User: How does a binder grip a surface where oily side chains lie among charged ones? Burying the first is usually favorable, but burying the second costs water contacts that need replacing. That is the problem at this mostly helical site on a bacterial DUF86 domain-containing protein.

Target: MRLETRKLLEDMRQACALVHGFTAGKTLADYQADALLRSGVERQFEIIGKALGRLLRTDPQTAAQISQYRRIISFRNVLIHGYDVVEDEVVWDVVQRDLPVLHREVEAFLALP

Starting nanobody: DVQLVESGGGLVQAGGSLRLSCAASGFTFSLFNMYWGRQAPGKGREWVSGIDAFGDETAYASSVKGRFTISRDNAKNTLYLQMNNLKPEDTALYYCVKEKRIFSEFGKIPEELLYWGQGTQVTVSS

Computed backbone of the complex, before any changes:
Amino acid sequence: MRLETRKLLEDMRQACALVHGFTAGKTLADYQADALLRSGVERQFEIIGKALGRLLRTDPQTAAQISQYRRIISFRNVLIHGYDVVEDEVVWDVVQRDLPVLHREVEAFLALP
Amino acid sequence: DVQLVESGGGLVQAGGSLRLSCAASGFTFSLFNMYWGRQAPGKGREWVSGIDAFGDETAYASSVKGRFTISRDNAKNTLYLQMNNLKPEDTALYYCVKEKRIFSEFGKIPEELLYWGQGTQVTVSS
Repeated sequence: MRLETRKLLEDMRQACALVHGFTAGKTLADYQADALLRSGVERQFEIIGKALGRLLRTDPQTAAQISQYRRIISFRNVLIHGYDVVEDEVVWDVVQRDLPVLHREVEAFLALP
Repeated sequence: DVQLVESGGGLVQAGGSLRLSCAASGFTFSLFNMYWGRQAPGKGREWVSGIDAFGDETAYASSVKGRFTISRDNAKNTLYLQMNNLKPEDTALYYCVKEKRIFSEFGKIPEELLYWGQGTQVTVSS
């Protein structure tokens, strides 16, 4: 594995872990009521999408094996452009259902020699 | 508020064509896979066609494949269904359908995770 590829995957892993930590024991109602929590989660998704976008340019074969990689990049682009139409419920569902999938796939890649 | 407003239905002779439109609002259209569904008189709702968020992947029910073409314009927040060589069996209320989630695998969505519009009537006479 290239050194840069490992670094980008490690950044993604750390961001996944932070979102899990921020949201542990919380509900959708907690998320909707807490602007600091929302900002923290959104920042980690920006980091994930940026890392994946760079991975796609520098190691496209690895990037293409990440489930939904184009959707992840698109989601990050919507978040950083300040669009108001991404509902808190949608972001929360991504945290609960889709982030664990990304986390496991990134862990699996980092376990390879 | 999510709104899906279908238009373009009507009465058409067998062999004819119609183009359905769905104006979407209240959500980021470009993040979601979208579908067309229909309900014939006295029958349940059935899946007709789907298109992924990017417009790159499409799928069709076997009964409409080769006759119907799904498309989307993400700049206009609009979903389309071009229906050619219409048959009386195509008579139904046609629905614009939105996924509730943005990372679902295309084409494998449980019905409870779909949001259905109000529909536009298509009637095909012989």

Advisor: The nanobody meets it with all three CDR loops. Its L31, I102 and F103 gather around target F75, while its F54 and D56 face target R70. Numbering runs sequentially along each chain. Every structure and binding outcome here is a computed prediction, not a measurement.

User: Binder T28 rests on target V78, and binder F54 on target R70, R71 and S74. Characterise the outcome of T to I at position 28 with F to W at position 54.

Advisor: Predicted binding is greatly impaired, and no reliable bound arrangement emerges. Both side chains grow, so crowding is plausible. The starting design remains the running best.

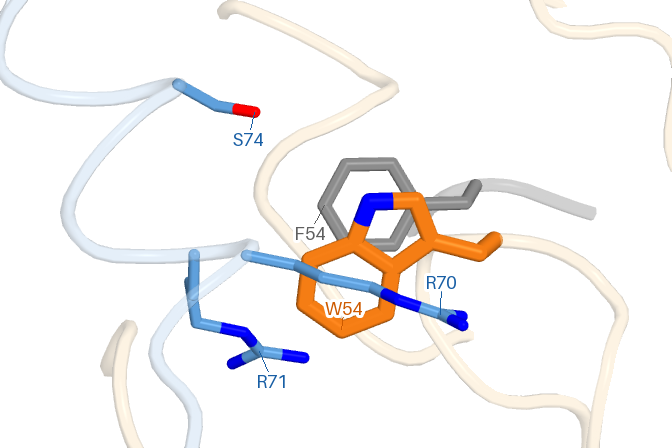
F to W at position 54 beside target R70, R71 and S74, with the old side chain gray, the new orange and target residues blue. The close-ups each come from a single predicted structure, whose polar contacts are dashed; the description keeps to bonds found in a majority of the models.

User: Binder F32 only grazes target R71 and V90. If we make F to Y at both positions 32 and 54, do we lose affinity?

Advisor: Yes, predicted affinity falls. Y32 grazes target V90, and Y54 hydrogen-bonds to target S74 and the backbone of R70 and R71. However, binder R101 loses its salt bridge to target D93, and binder I102 leaves target V90. The new bonds may come at the expense of the wider fit.

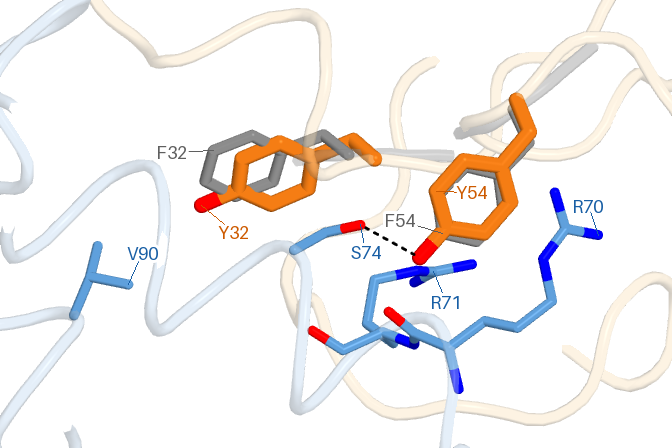
F to Y at positions 32 and 54, with target R70, R71, S74 and V90.

User: In CDR3, K100 has no steady partner, while I102 lies against target F75, V90 and V94. Does K to L at position 100 with I to D at position 102 weaken or strengthen the grip?

Advisor: It weakens the predicted grip severely, leaving the binder's placement uncertain. Burying aspartate's charge in an oily patch is a likely cost.

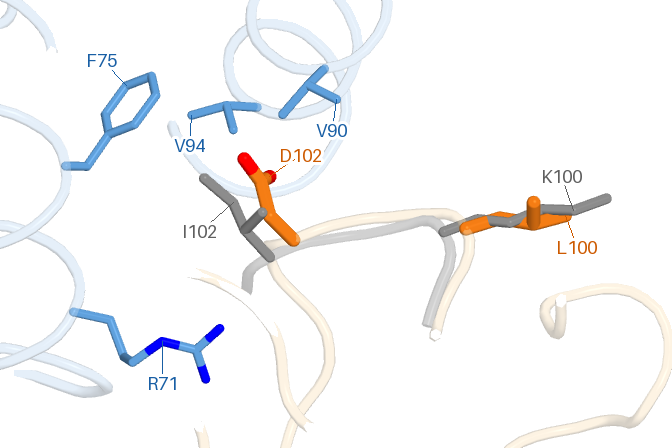
K to L at position 100 and I to D at position 102, overlaid on the earlier pose by target F75, V90 and V94.

User: In CDR1, T28 touches target V78, and L31 touches target F75, V78 and V86. Evaluate T to L at position 28 with L to V at position 31.

Advisor: It probably underperforms the running best by far, with no dependable pose. Valine may be too short to reach the surface leucine covers.

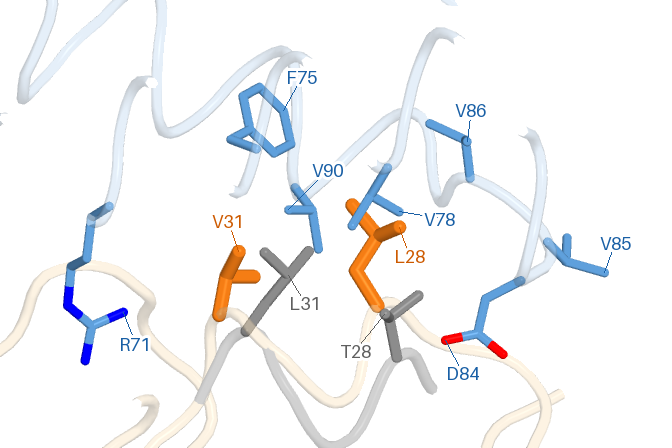
T to L at position 28 and L to V at position 31, near target F75, V78 and V86.

User: Binder N33 hydrogen-bonds to target R71, and binder R101 pairs with target D93 beside R97. Characterise N to T at position 33 with R to N at position 101.

Advisor: Modelled binding is badly impaired, and the new contacts are uncertain. Disturbing two polar links at once could explain it.

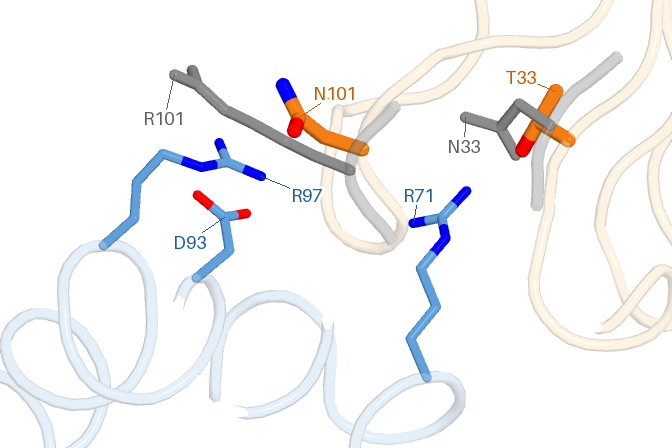
N to T at position 33 and R to N at position 101, with target R71, D93 and R97.

User: Binder F103 nestles among target Q68, R71, I72, F75, V94 and D98. If we make F to Y at position 103 and R to P at position 101, do we lose affinity?

Advisor: Yes, predicted affinity falls steeply, without a convincing complex. Tyrosine's hydroxyl may not fit the pocket, and proline cannot form the salt bridge to target D93.

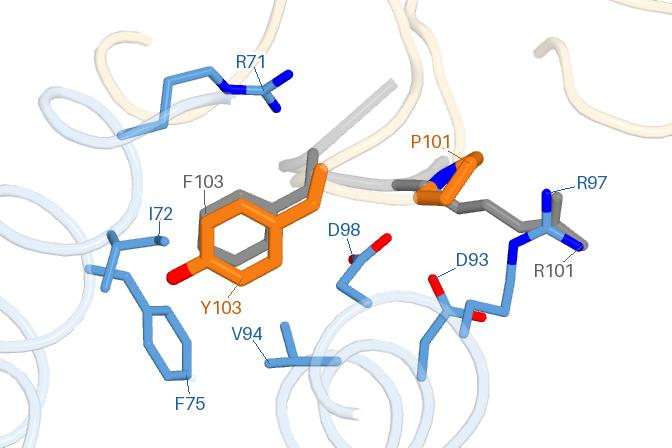
R to P at position 101 and F to Y at position 103, with target I72, F75 and D93.

User: Binder A53 brushes target R71, the partner of binder N33. Does N to P at position 33 with A to L at position 53 weaken or strengthen binding?

Advisor: It is expected to weaken it greatly, and no clear docking emerges. Proline may distort CDR1, or leucine may crowd the arginine.

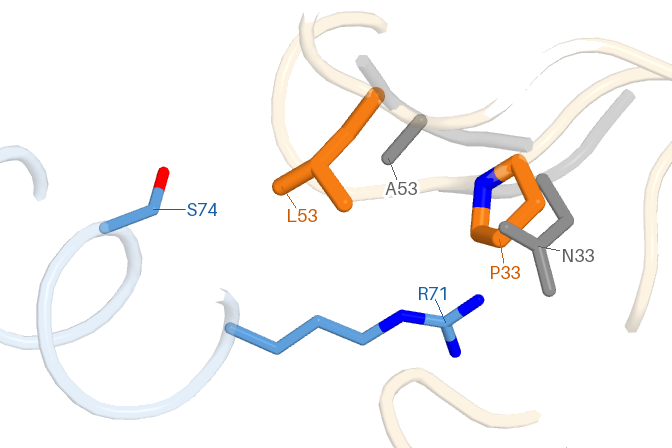
N to P at position 33 and A to L at position 53, near target R71 and S74.

User: Evaluate L to E at position 31, by target F75 and V78, with F to Y at position 54, by target R70 and R71.

Advisor: It probably falls far below the running best, with its placement unresolved. Glutamate likely suits that nonpolar patch poorly, though the tyrosine may contribute.

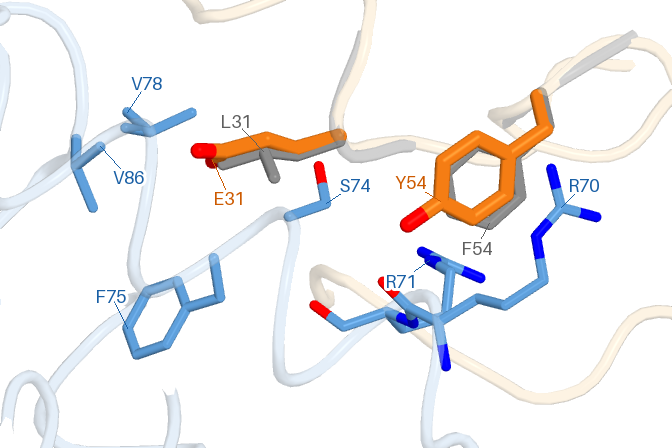
L to E at position 31 and F to Y at position 54, overlaid on the earlier pose by target R70, F75 and V78.

User: Binder D56 forms a salt bridge with target R70, and binder N33 bonds to target R71. Characterise N to A at position 33 with D to M at position 56.

Advisor: Predicted binding is heavily impaired, with no trustworthy geometry. Neither replacement offers an arginine a good polar partner, which may be why.

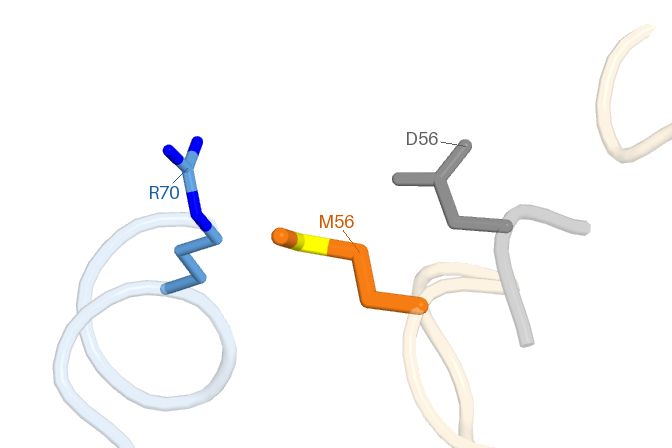
D to M at position 56, beside target R70.

User: In CDR2, F54 and D56 both contact target R70. With F to Y at position 54 and D to W at position 56, do we lose affinity?

Advisor: Yes, computed affinity drops sharply, and the pose is unsettled. Replacing the arginine's countercharge with a bulky ring is a plausible cause.

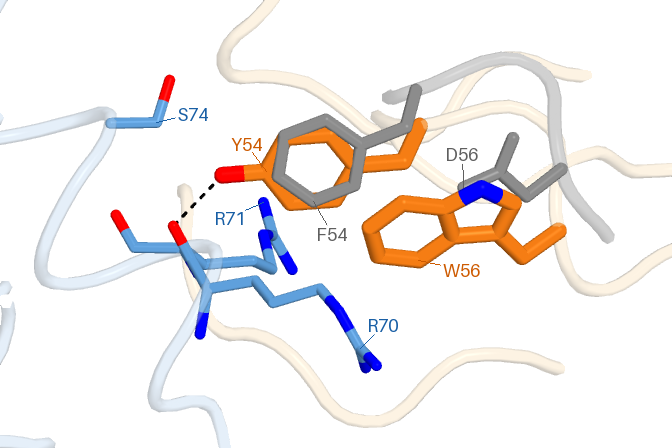
F to Y at position 54 and D to W at position 56, with target R70, R71 and S74.

User: Binder F32 skims target R71 and V90, and binder R101 touches target D93 and R97. Does F to Y at position 32 with R to H at position 101 weaken or strengthen the grip?

Advisor: It strengthens the predicted grip, and both edits enter the running best. Y32 still only skims the surface. H101 hydrogen-bonds to target D93 and rests on R97, and since histidine is mostly neutral, it probably eases repulsion from that arginine. Target R71 also changes partners, losing binder N33 but gaining a salt bridge with binder E99 and a bond to the backbone of binder S104.

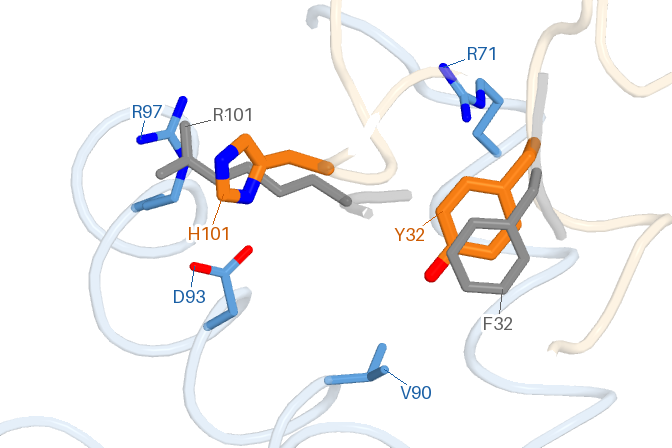
F to Y at position 32 and R to H at position 101, with target R71, V90, D93 and R97.

User: Binder L31 now covers target S74, F75 and V78, and binder F103 still fills its pocket. Evaluate L to F at position 31 with F to L at position 103.

Advisor: It probably trails the new running best by a wide margin, and cannot be placed reliably. Both positions stay hydrophobic, suggesting that shape matters too.

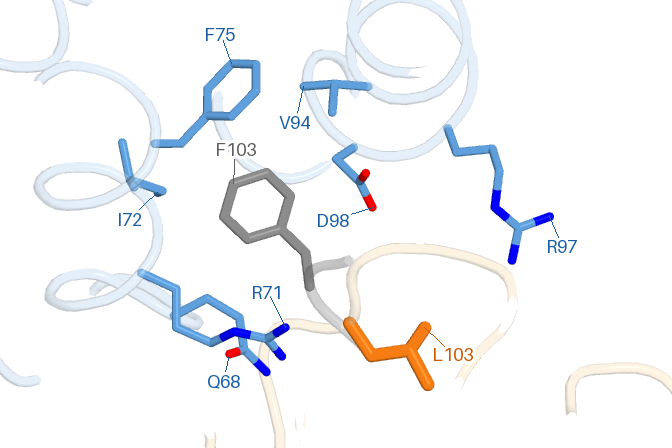
F to L at position 103, overlaid on the earlier pose among target I72, F75 and V94.

User: The backbones of binder F103 and S104 both bond to target Q68, the latter also to R71. Characterise F to W at position 103 with S to L at position 104.

Advisor: Predicted binding is impaired. W103 keeps most pocket contacts but not target R71, which the backbone of L104 still holds. Both bonds to target Q68 disappear, perhaps because the larger ring shifts the loop.

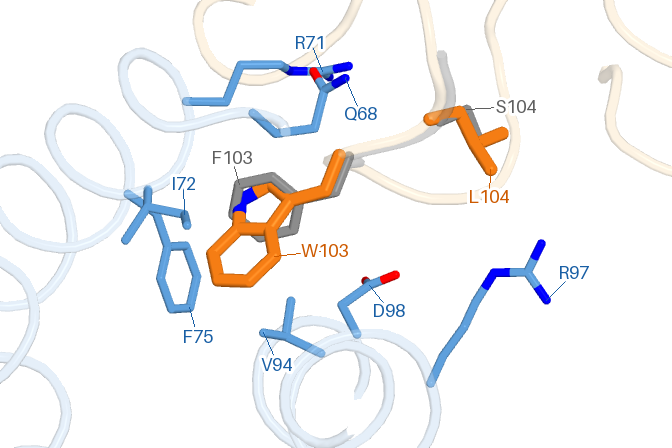
F to W at position 103 and S to L at position 104, with target Q68, R71 and F75.

User: Binder F54 lies along target R70, R71 and S74, and binder D56 pairs with target R70. Do F to H at position 54 and D to E at position 56 cost affinity?

Advisor: Yes, modelled affinity falls. Yet E56 keeps the salt bridge, and H54 touches both arginines and hydrogen-bonds to target S74. The contacts do not explain the loss.

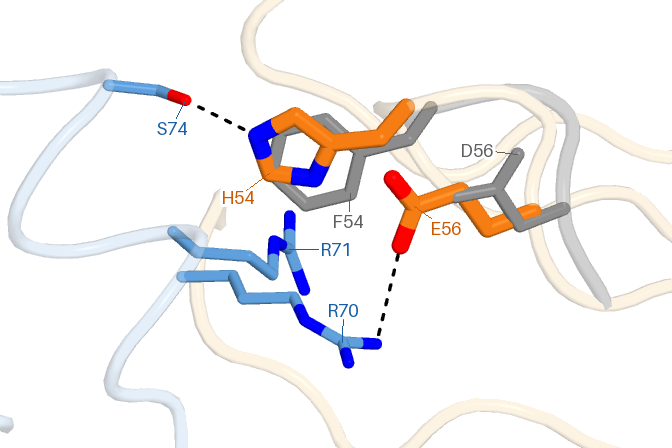
F to H at position 54 and D to E at position 56, with target R70, R71 and S74.

User: Binder T28 now just brushes target V78, D84 and V85, while binder L31 covers target S74, F75 and V78. Does T to S at position 28 with L to N at position 31 weaken or strengthen binding?

Advisor: It greatly weakens predicted binding, leaving the bound arrangement in doubt. Asparagine's polar amide is probably a poor substitute for leucine against that oily patch.

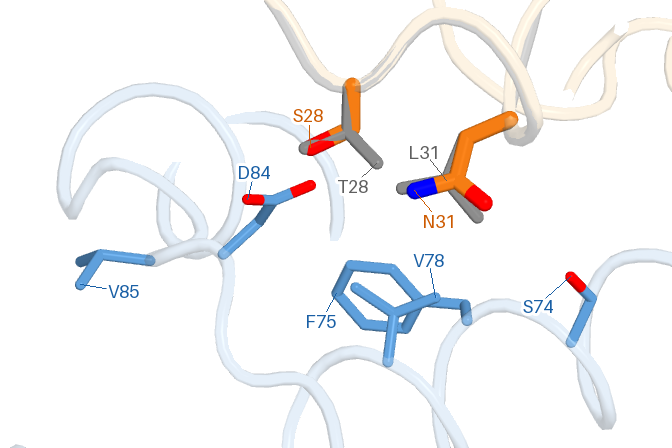
T to S at position 28 and L to N at position 31, overlaid on the earlier pose by target S74, F75 and V78.

User: Target R71 meets both the ring of binder F54 and the charge of binder E99. Evaluate F to W at position 54 with E to D at position 99.

Advisor: This design probably does far worse than the running best. W54 still lies on target R70 and R71 and bonds to S74, but D99 has no steady contact. Aspartate seems too short to reach target R71, and that residue's restored bond with binder N33 apparently cannot compensate.

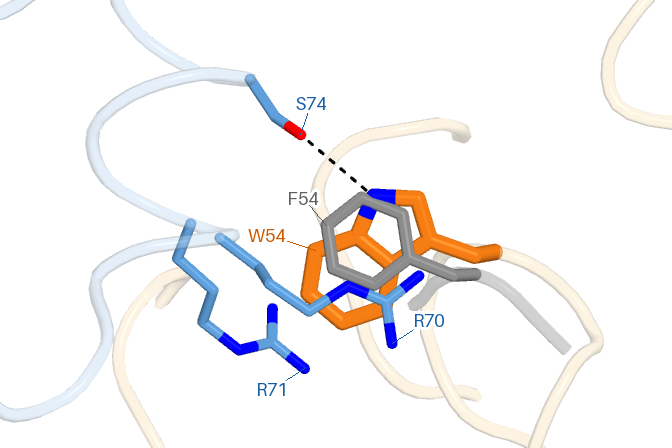
F to W at position 54, beside target R70, R71 and S74.

User: Binder A53 makes only glancing contact with target R71, and binder I102 sits against target F75 and V94. Characterise A to P at position 53 with I to L at position 102.

Advisor: Predicted binding improves, and both edits join the running best. P53 presses against target R71, while L102 keeps target F75 and V94. Proline may add contact and stiffen CDR2, or leucine may fit more snugly, but their shares cannot be separated.

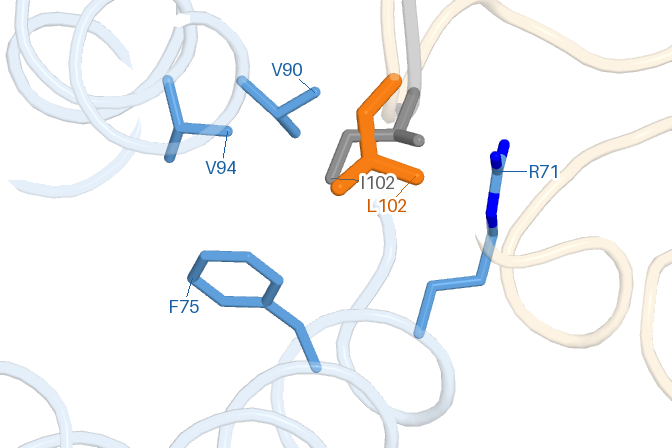
I to L at position 102, near target F75, V90 and V94.

User: The backbone of binder S104 bonds to target Q68 and R71, and binder E105 grazes target Q68. If we make S to I at position 104 and E to P at position 105, do we lose affinity?

Advisor: No, predicted affinity rises, and both edits are kept. I104 retains the backbone bond to target R71 but not Q68, which P105 still only grazes. The contacts do not account for the gain, though proline might steady CDR3.

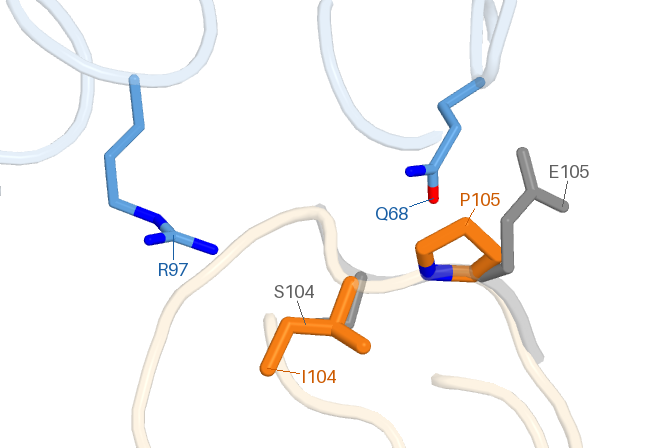
S to I at position 104 and E to P at position 105, near target Q68 and R97.

User: Which design is best overall?

Advisor: That last one, with a confidently modelled interface and far better predicted binding than the start. It carries Y32, P53, H101, L102, I104 and P105.

Final nanobody: DVQLVESGGGLVQAGGSLRLSCAASGFTFSLYNMYWGRQAPGKGREWVSGIDPFGDETAYASSVKGRFTISRDNAKNTLYLQMNNLKPEDTALYYCVKEKHLFIPFGKIPEELLYWGQGTQVTVSS

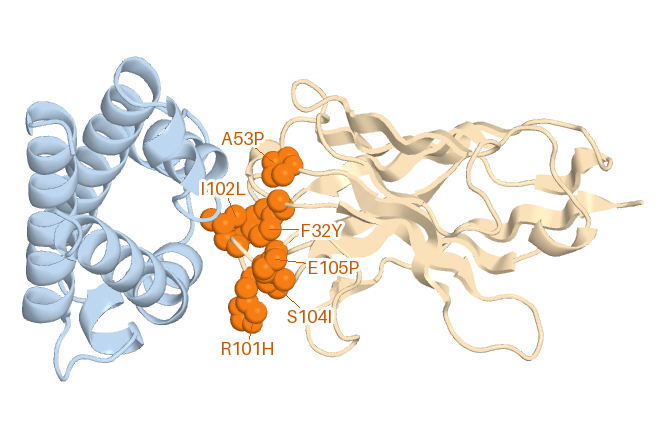
The whole final complex, with the target pale blue, the binder pale orange and side chains that differ from the start as orange spheres.

User: What does this target want from a binder?

Advisor: The predictions favor a closely fitted nonpolar core around target F75: leucine at binder position 31, leucine or isoleucine at 102, and phenylalanine at 103. Around it, they favor binder D56 and E99 as countercharges for target R70 and R71, with binder F54 against both arginines and P53 against target R71. Histidine at binder position 101 bonds to target D93 without setting a full positive charge beside R97, and the backbone at binder position 104 holds target R71.

Since the edits come in pairs, single-position lessons are inferences. The predictions disfavor polar or charged side chains in the core, resizing binder positions 31 or 103, other rings at 54, removing the acid at 56 and shortening the one at 99.